The starting design was a 65-residue helical minibinder directed against a mercury transporter from Alphaproteobacteria.

Target sequence: MKTSLRKLTAGAALIVIATSMTACSQASAEQNSAQAPNVQAVATQASASFAIEKMTCATCPISVKKAMKRVDGVKTVEVDFATKIATVVYDPAVTTPTEIAAASTNVGYPASETTS

Starting binder sequence: SRRRRRNFLRYLRAVATTIKTTAKNGKAAKKAAWFLAAIDEVERRGDDDMMEDLEEEFEEMLALA

The predicted pose of the binder on its target:
């Protein structure tokens, strides 16, 4: 008894809610459901890392993050203050690492793309 | 309102300290350590422009924990 029951009282709510669990009548009529086989080999998401200079204050990462996020096409920005690296996820059809780096540079934090 | 800002920063600092010392996720602990340093910088400069940004970073830190 010390344990077999896992706990709680499993059976207590015997209310029969004969809730109609109607089995969903998942019709089987779904045939051609897939219709987007396009192989857009174009990545809709890419990532790049940037070495950020002059980021010496504890609030500086906030400024860099905001500047990079203002670029159209940027989806996320993570800035690591200890290593001075910003990692950005972006849409390569909309923007480029050069534009993203320029955004940080323009607000006072020179950025250059680095290869991992 | 400097009193309200100071009280809010104390609250943020208390929560971040707790996360820094108790988080098992090293990424959350690292963000909390940085966040504490950012709070100290904002408090020292007296710069209200960063308060909203600190709130946003705080929410991200909570999501990591």
């Amino acid at each position: 008894m010390k344990t077999s029951l896992r706990k709680l009282t499993a059976g207590a709510a015997l209310i029969v809610i004969a809730t109609s669990m109607t089995a969903c009548s998942q019709a089987s009529a779904e045939q051609n459901s897939a219709q987007a086989p396009n192989v857009q080999a174009v990545a809709t998401q890419a990532s790049a890392s940037f070495a950020i200079e002059k980021m010496t204050c504890a609030t500086c990462p906030i400024s860099v993050k905001k500047a990079m996020k203002r670029v159209d096409g940027v989806k996320t920005v993570e800035v690591d203050f200890a290593t001075k690296i910003a990692t950005v996820v972006y849409d390569p059809a909309v923007t480029t690492p050069t534009e993203i780096a320029a955004a940080s540079t323009n607000v006072g934090y020179p950025a250059s793309e680095t290869t991992s | 309102s400097r009193r309200r800002r100071r009280n809010f920063l104390r609250y943020l600092r208390a929560v971040a300290t707790t996360i820094k010392t108790t988080a098992k996720n090293g990424k959350a602990a690292k963000k909390a350590a940085w966040f504490l340093a950012a709070i100290d910088e904002v408090e020292r400069r007296g710069d209200d422009d960063m308060m909203e940004d600190l709130e946003e970073e705080f929410e991200e830190m909570l999501a990591l924990a």

The binder met the target with its second and third helices. On helix 2, Trp34 lay against target Pro61, Ile62 and Phe81 and hydrogen-bonded to the backbone of Ala58, while binder Glu41 rested on target Thr59. Binder Lys27 and Lys30 formed salt bridges with target Glu78 and Asp80, respectively, and binder Lys31 sat near the like charge of target Lys65. On helix 3, Met50, Asp53 and Glu57 gathered around target Ile62. Asp53 also paired with target Lys66, and both Glu57 and Glu60 of the binder with target Lys65.

All structures and effects on binding described here came from computation, not from experiment. Each mutant was compared with its parent sequence, the best design up to that point.

## Mutant 1: D53S, L54F

The predicted effect of D53S with L54F was weaker binding. Binder Ser53 lost the aspartate's salt bridge to target Lys66 and most of its packing against Lys66 and Ile62. Phe54 made fuller contact with target Ile62 than leucine had, but this apparently did not compensate. The parent sequence was retained.

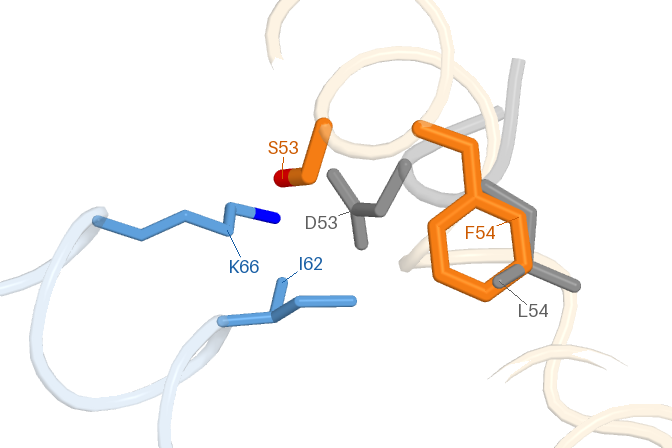
D53S and L54F beside target Ile62 and Lys66, with old side chains in gray, new ones in orange and target residues in blue. The close-ups each come from a single predicted structure, whose polar contacts are dashed; a bond that most other predictions lack is treated as absent in the text.

## Mutant 2: K27H, L54W

Overall, the K27H/L54W mutant was computed to bind far more weakly, and it was discarded. In the parent, Lys27 paired with target Glu78 and Leu54 only grazed target Ile62. The mutant could not be placed reliably on the target, so the lost charge and the bulk of tryptophan remained only possible causes.

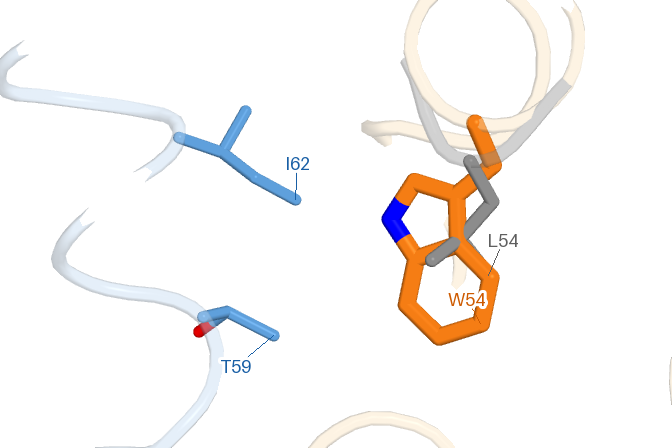
L54W laid onto the parent's pose, with target Thr59 and Ile62.

## Mutant 3: E57W

Carrying E57W, the binder was expected to attach much less firmly. Glu57 had both lain against target Ile62 and paired with Lys65, whereas the mutant had no dependable binding geometry. A large neutral ring cannot replace a salt bridge and may also have fitted poorly. Glutamate was kept.

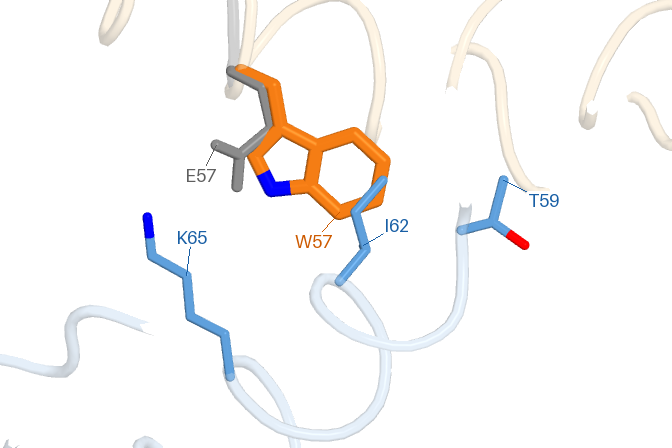
E57W superimposed on the parent's pose, with target Thr59, Ile62 and Lys65.

## Mutant 4: W34E, A38I

W34E with A38I merited attention for a predicted severe impairment of binding. No trustworthy complex emerged, and neither mutation was kept. Binder Ala38 had only brushed target Ala58 and Thr59, but Trp34 had covered the nonpolar patch of Pro61, Ile62 and Phe81. A charged glutamate probably suited that patch poorly, although its effect was not isolated.

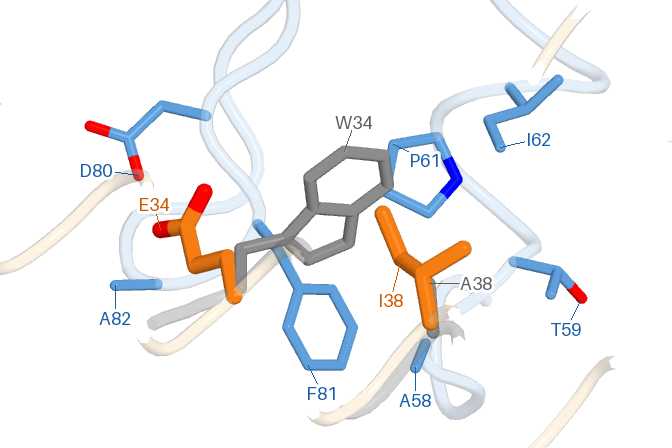
W34E and A38I with target Ala58, Thr59, Pro61, Ile62, Asp80, Phe81 and Ala82.

## Mutant 5: K30N, W34F

Mutant K30N/W34F was classed as sharply lowering predicted affinity and was dropped. Its position on the target was uncertain. Asparagine lacks the charge with which Lys30 engaged target Asp80, and phenylalanine, though aromatic, lacks the indole NH that tryptophan can offer to the backbone of target Ala58. Either loss could have contributed.

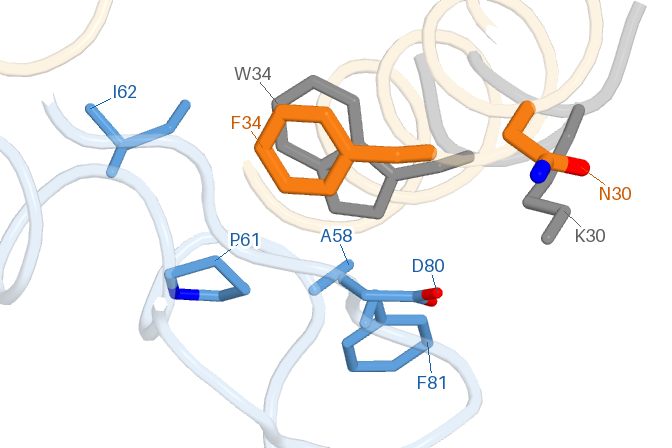
W34F and K30N with target Ala58, Pro61, Ile62, Asp80 and Phe81.

## Mutant 6: L12V, V42I

The modelled effect of L12V with V42I was that binding became neither stronger nor weaker. Position 12 on helix 1 had no lasting target contact with either side chain. On helix 2, the longer Ile42 settled against target Thr59, which valine had hardly reached. The added contact brought no evident benefit, and the parent sequence stood.

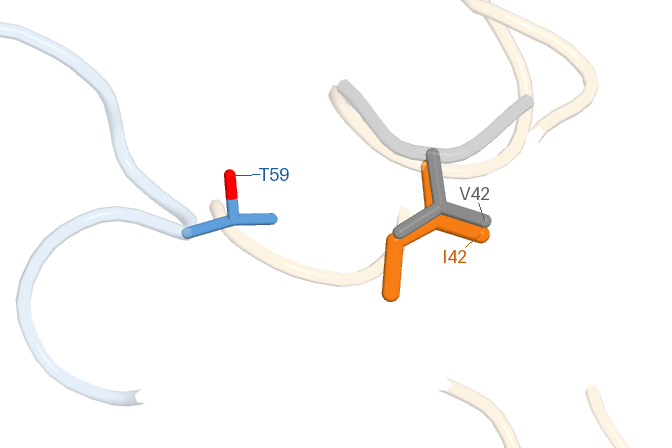
V42I beside target Thr59.

## Mutant 7: G26P, A37M

All told, the G26P/A37M mutant was predicted to bind more strongly, and it became the parent sequence. On helix 2, Ala37 had merely skimmed target Ala58, whereas Met37 reached target Phe81, an aromatic partner well suited to its flexible, sulfur-containing chain. Position 26 made no steady contact before or after, though proline may have stiffened the backbone. The two contributions were not separated.

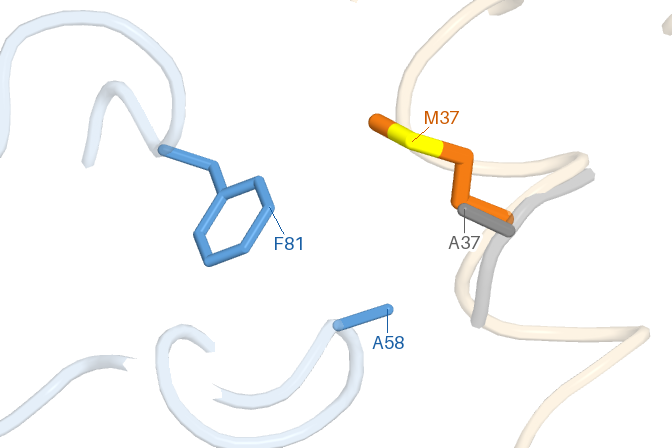
A37M with target Ala58 and Phe81.

## Mutant 8: L54T

With L54T, the binder was expected to hold the target less firmly, so leucine stayed. Both residues made only marginal contact with target Ile62, leaving the result unexplained by the interface. Threonine is more polar and less favorable in a helix, and it may have unsettled helix 3.

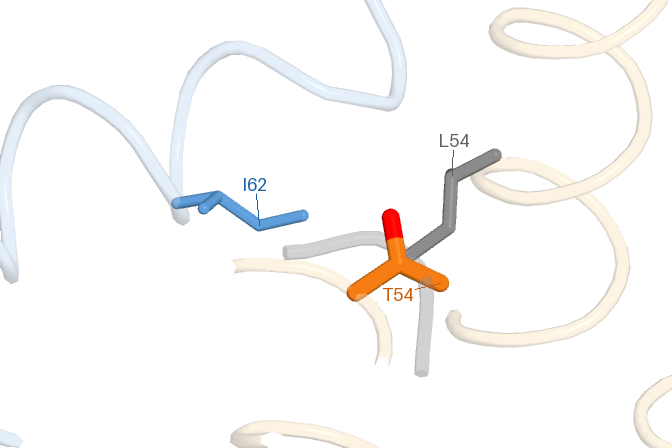
L54T beside target Ile62.

## Mutant 9: A38I, M50F

A38I with M50F was of interest because it impaired modelled binding. Ile38 pressed against target Ala58 and Ile62, where alanine had made little contact, and Phe50 kept the methionine's partners, target Thr59 and Ile62. These contacts did not account for the decline, although the bulkier, stiffer side chains may have fitted less well. Neither was adopted.

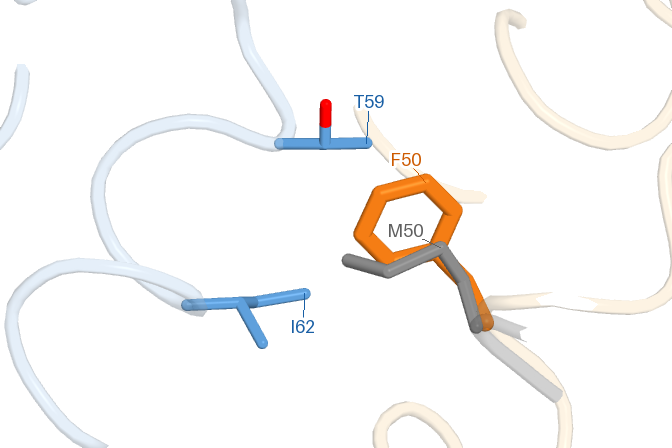
M50F with target Thr59 and Ile62.

## Mutant 10: M37Y, E41G

Mutant M37Y/E41G was predicted to be strongly affinity-lowering and was set aside. Tyr37 still lay against target Phe81 and also reached Ala58, but Gly41 gave up the glutamate's packing on target Thr59. That loss and glycine's tendency to loosen helices offered a plausible explanation, without clearing the tyrosine.

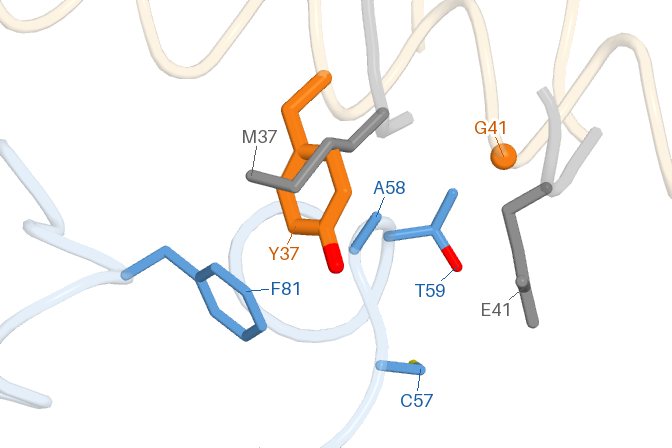
M37Y and E41G with target Cys57, Ala58, Thr59 and Phe81.

## Mutant 11: T18R, A29R

The computed effect of T18R with A29R was stronger binding, and both entered the parent sequence. Neither position 18 on helix 1 nor position 29 on helix 2 contacted the target consistently, before or after. Direct contacts therefore did not explain the gain, which may have reflected the binder's overall charge or helix stability.

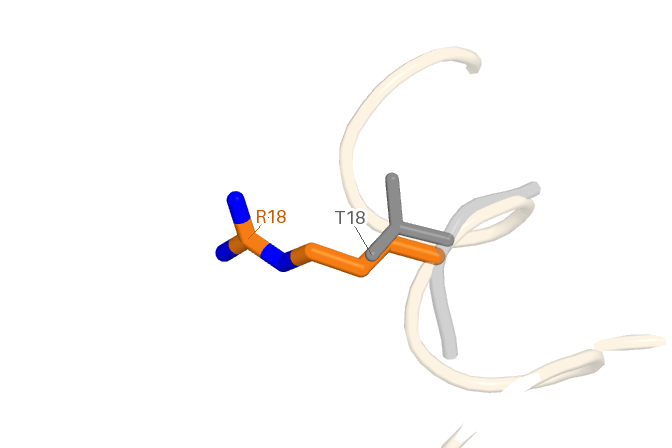
T18R, with no target residue close enough to be drawn.

## Mutant 12: W34F, D53Y

Taken as a whole, the W34F/D53Y mutant was predicted to bind far more weakly and was rejected. It yielded no reliable bound arrangement. The mutations removed the groups behind two parental interactions, the hydrogen bond from Trp34 to target Ala58 and the salt bridge from Asp53 to target Lys66. Aromatic rings apparently did not make up for them.

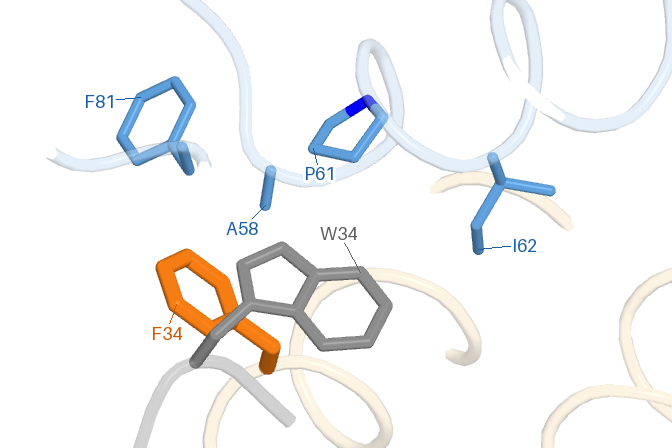
W34F with target Ala58, Pro61, Ile62 and Phe81.

## Mutant 13: E60R

Bearing E60R, the binder was expected to attach much less firmly. The salt bridge from Glu60 on helix 3 to target Lys65 disappeared, and Arg60 lay near target Lys69. Reversing the charge thus appeared to exchange attraction for repulsion at this lysine-rich surface. The parent sequence was unchanged.

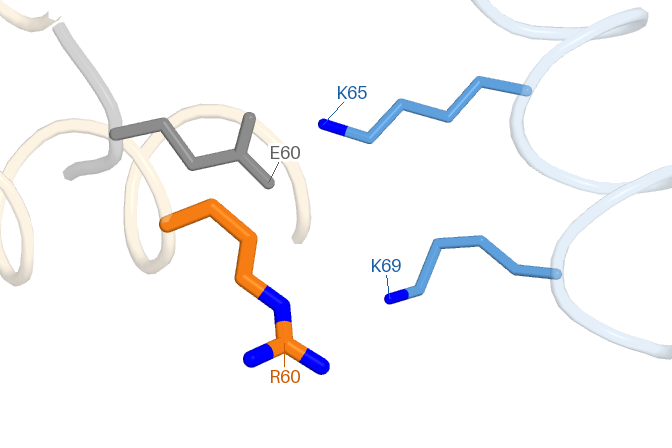
E60R with target Lys65 and Lys69.

## Mutant 14: V15T

V15T was informative in that it left predicted binding about where it was. Neither valine nor the similarly shaped threonine engaged the target from this helix 1 position, consistent with the neutral result. The mutation was not carried forward.

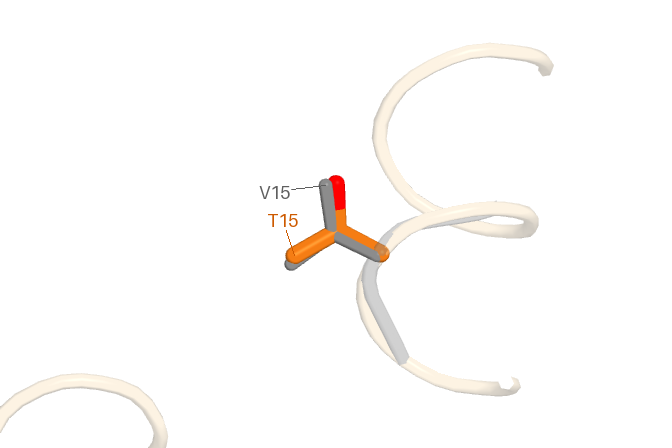
V15T with the old binder laid onto the new pose and no target residue near enough to be drawn.

## Mutant 15: D47L

Mutant D47L was computed to be affinity-enhancing and became the parent sequence. In the loop between helices 2 and 3, Asp47 had no stable target contact, while Leu47 lightly touched target Thr59. So small a contact was at most a partial explanation, and removing a negative charge at the edge of the interface may also have helped.

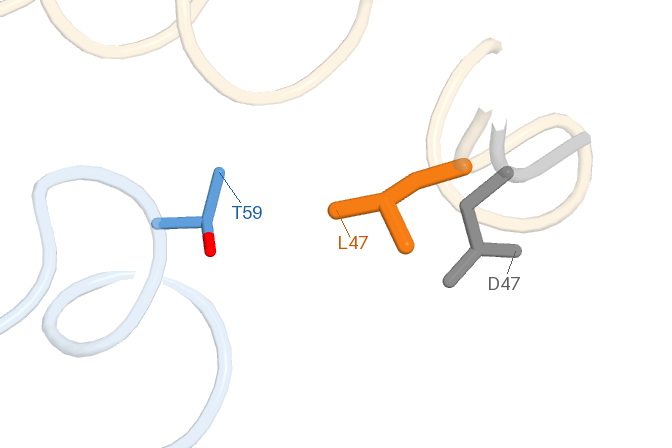
D47L beside target Thr59.

## Mutant 16: E60W

The expected effect of E60W was weaker binding, and glutamate was retained. Trp60 only brushed target Lys65, with which Glu60 had formed a salt bridge. Together with E60R, this suggested that the negative charge itself mattered, since a neutral replacement was also unfavorable.

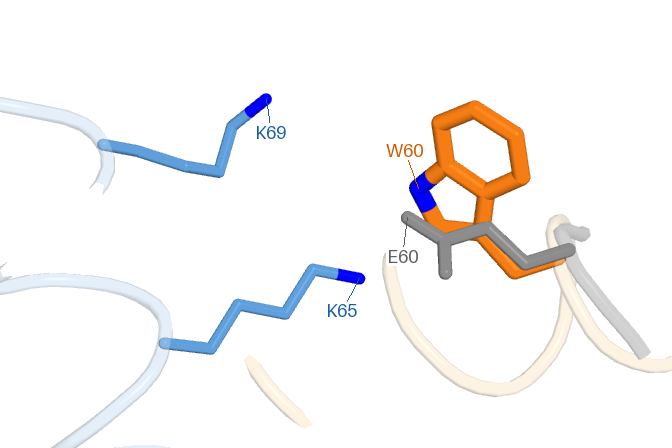
E60W with target Lys65 and Lys69.

## Mutant 17: K30R, E60R

On balance, the K30R/E60R mutant was predicted to bind more weakly and was not kept. Arg30 preserved the salt bridge to target Asp80. Arg60 faced the like charge of target Lys65 but paired with target Glu78, and binder Lys31 also left the vicinity of Lys65 to pair with Glu78. These new bridges may have softened the penalty seen with E60R alone, although the parent sequences differed.

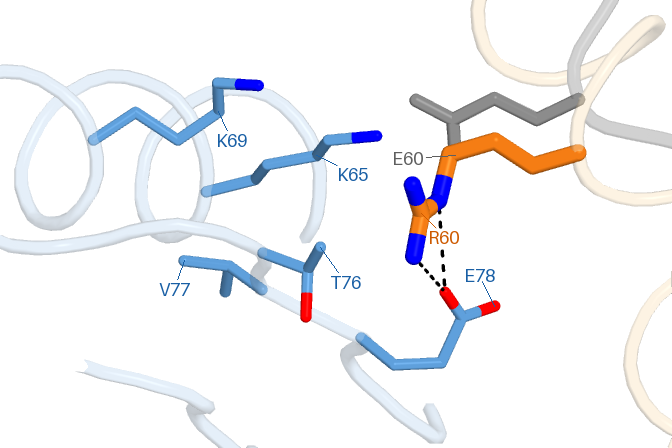
E60R with target Lys65, Lys69, Thr76, Val77 and Glu78.

## Mutant 18: L47D, E57L

Carrying L47D and E57L, the binder was modelled as attaching far less firmly, and both were discarded. L47D undid the earlier favorable loop mutation and its light contact with target Thr59. Leu57 still lay against target Ile62 and Lys65 but could not form the salt bridge. As with E57W, the size of the decline suggested that a nonpolar side chain was insufficient at position 57.

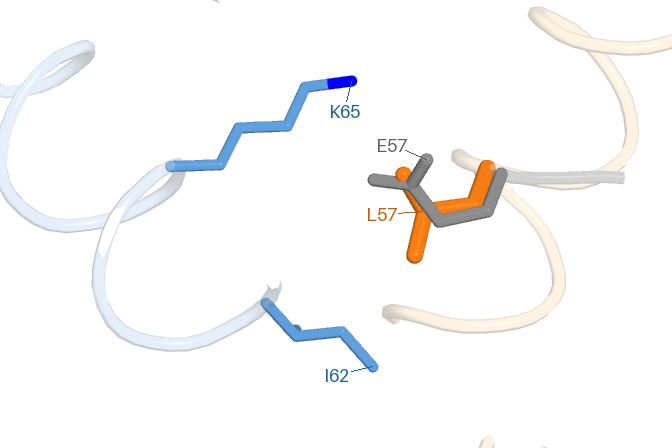
E57L with target Ile62 and Lys65.

## Mutant 19: R45Y

R45Y was notable for leaving computed binding essentially unchanged. Tyr45 on helix 2 lost the arginine's faint contact with target Thr59. Meanwhile, binder Glu41 gained packing against target Ala58 and hydrogen bonds to the backbones of Ala58 and Thr59. These additions did not translate into a predicted advantage, and the parent sequence was retained.

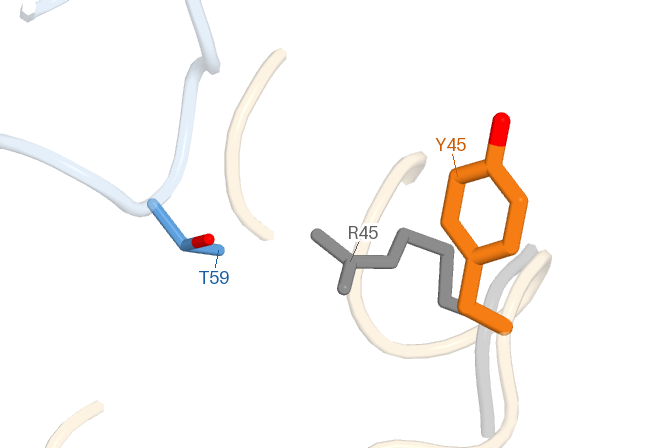
R45Y with target Thr59.

## The final design and the target's preferences

The best design carried T18R, G26P, A29R, A37M and D47L. It was predicted to bind far more strongly than the starting design, and its interface was modelled with confidence.

Final binder sequence: SRRRRRNFLRYLRAVATRIKTTAKNPKARKKAAWFLMAIDEVERRGLDDMMEDLEEEFEEMLALA

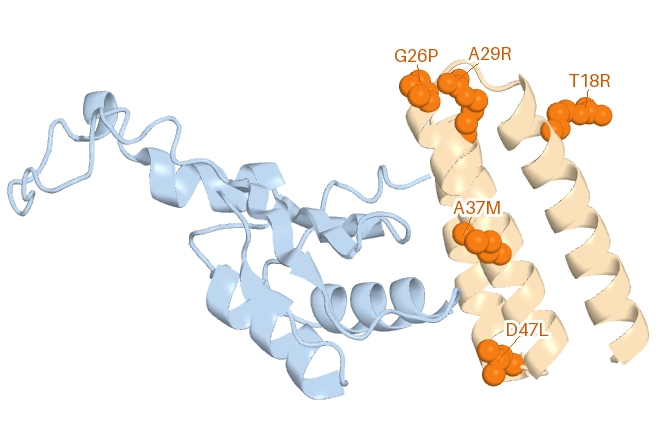
The final complex, with the target in pale blue, the binder in pale orange and side chains that differ from the start as orange spheres.

The predictions favored a nonpolar center flanked by complementary charges. At the center, binder Trp34 covered target Pro61, Ile62 and Phe81 while hydrogen-bonding to the Ala58 backbone. Every mutant lacking it fared far worse, although each carried a second mutation. Around it, flexible binder side chains supplied further packing: Met37 on target Phe81, Met50 on target Thr59 and Ile62, and Glu41 on target Thr59.

On helix 3, the predictions favored acidic residues opposite the target's lysines, with Asp53 facing Lys66 and both Glu57 and Glu60 facing Lys65. Single mutations supported this most directly at positions 57 and 60. Binder position 30 paired with target Asp80 as either lysine or arginine, whereas the initial bridge from Lys27 to target Glu78 was not among the final contacts. Leucine was preferred at peripheral binder positions 47 and 54, and Arg18, Pro26 and Arg29 accompanied gains without steady target contacts.

The changes to avoid, according to the predictions, were replacing Trp34, removing or reversing the negative charges at positions 53, 57 and 60, and placing threonine at 54. Glycine at 41 and bulkier residues at 38, 50 and 54 were also suspect, though tested only alongside other mutations. Extra contact with target Ala58 and Thr59 did not by itself ensure stronger predicted binding.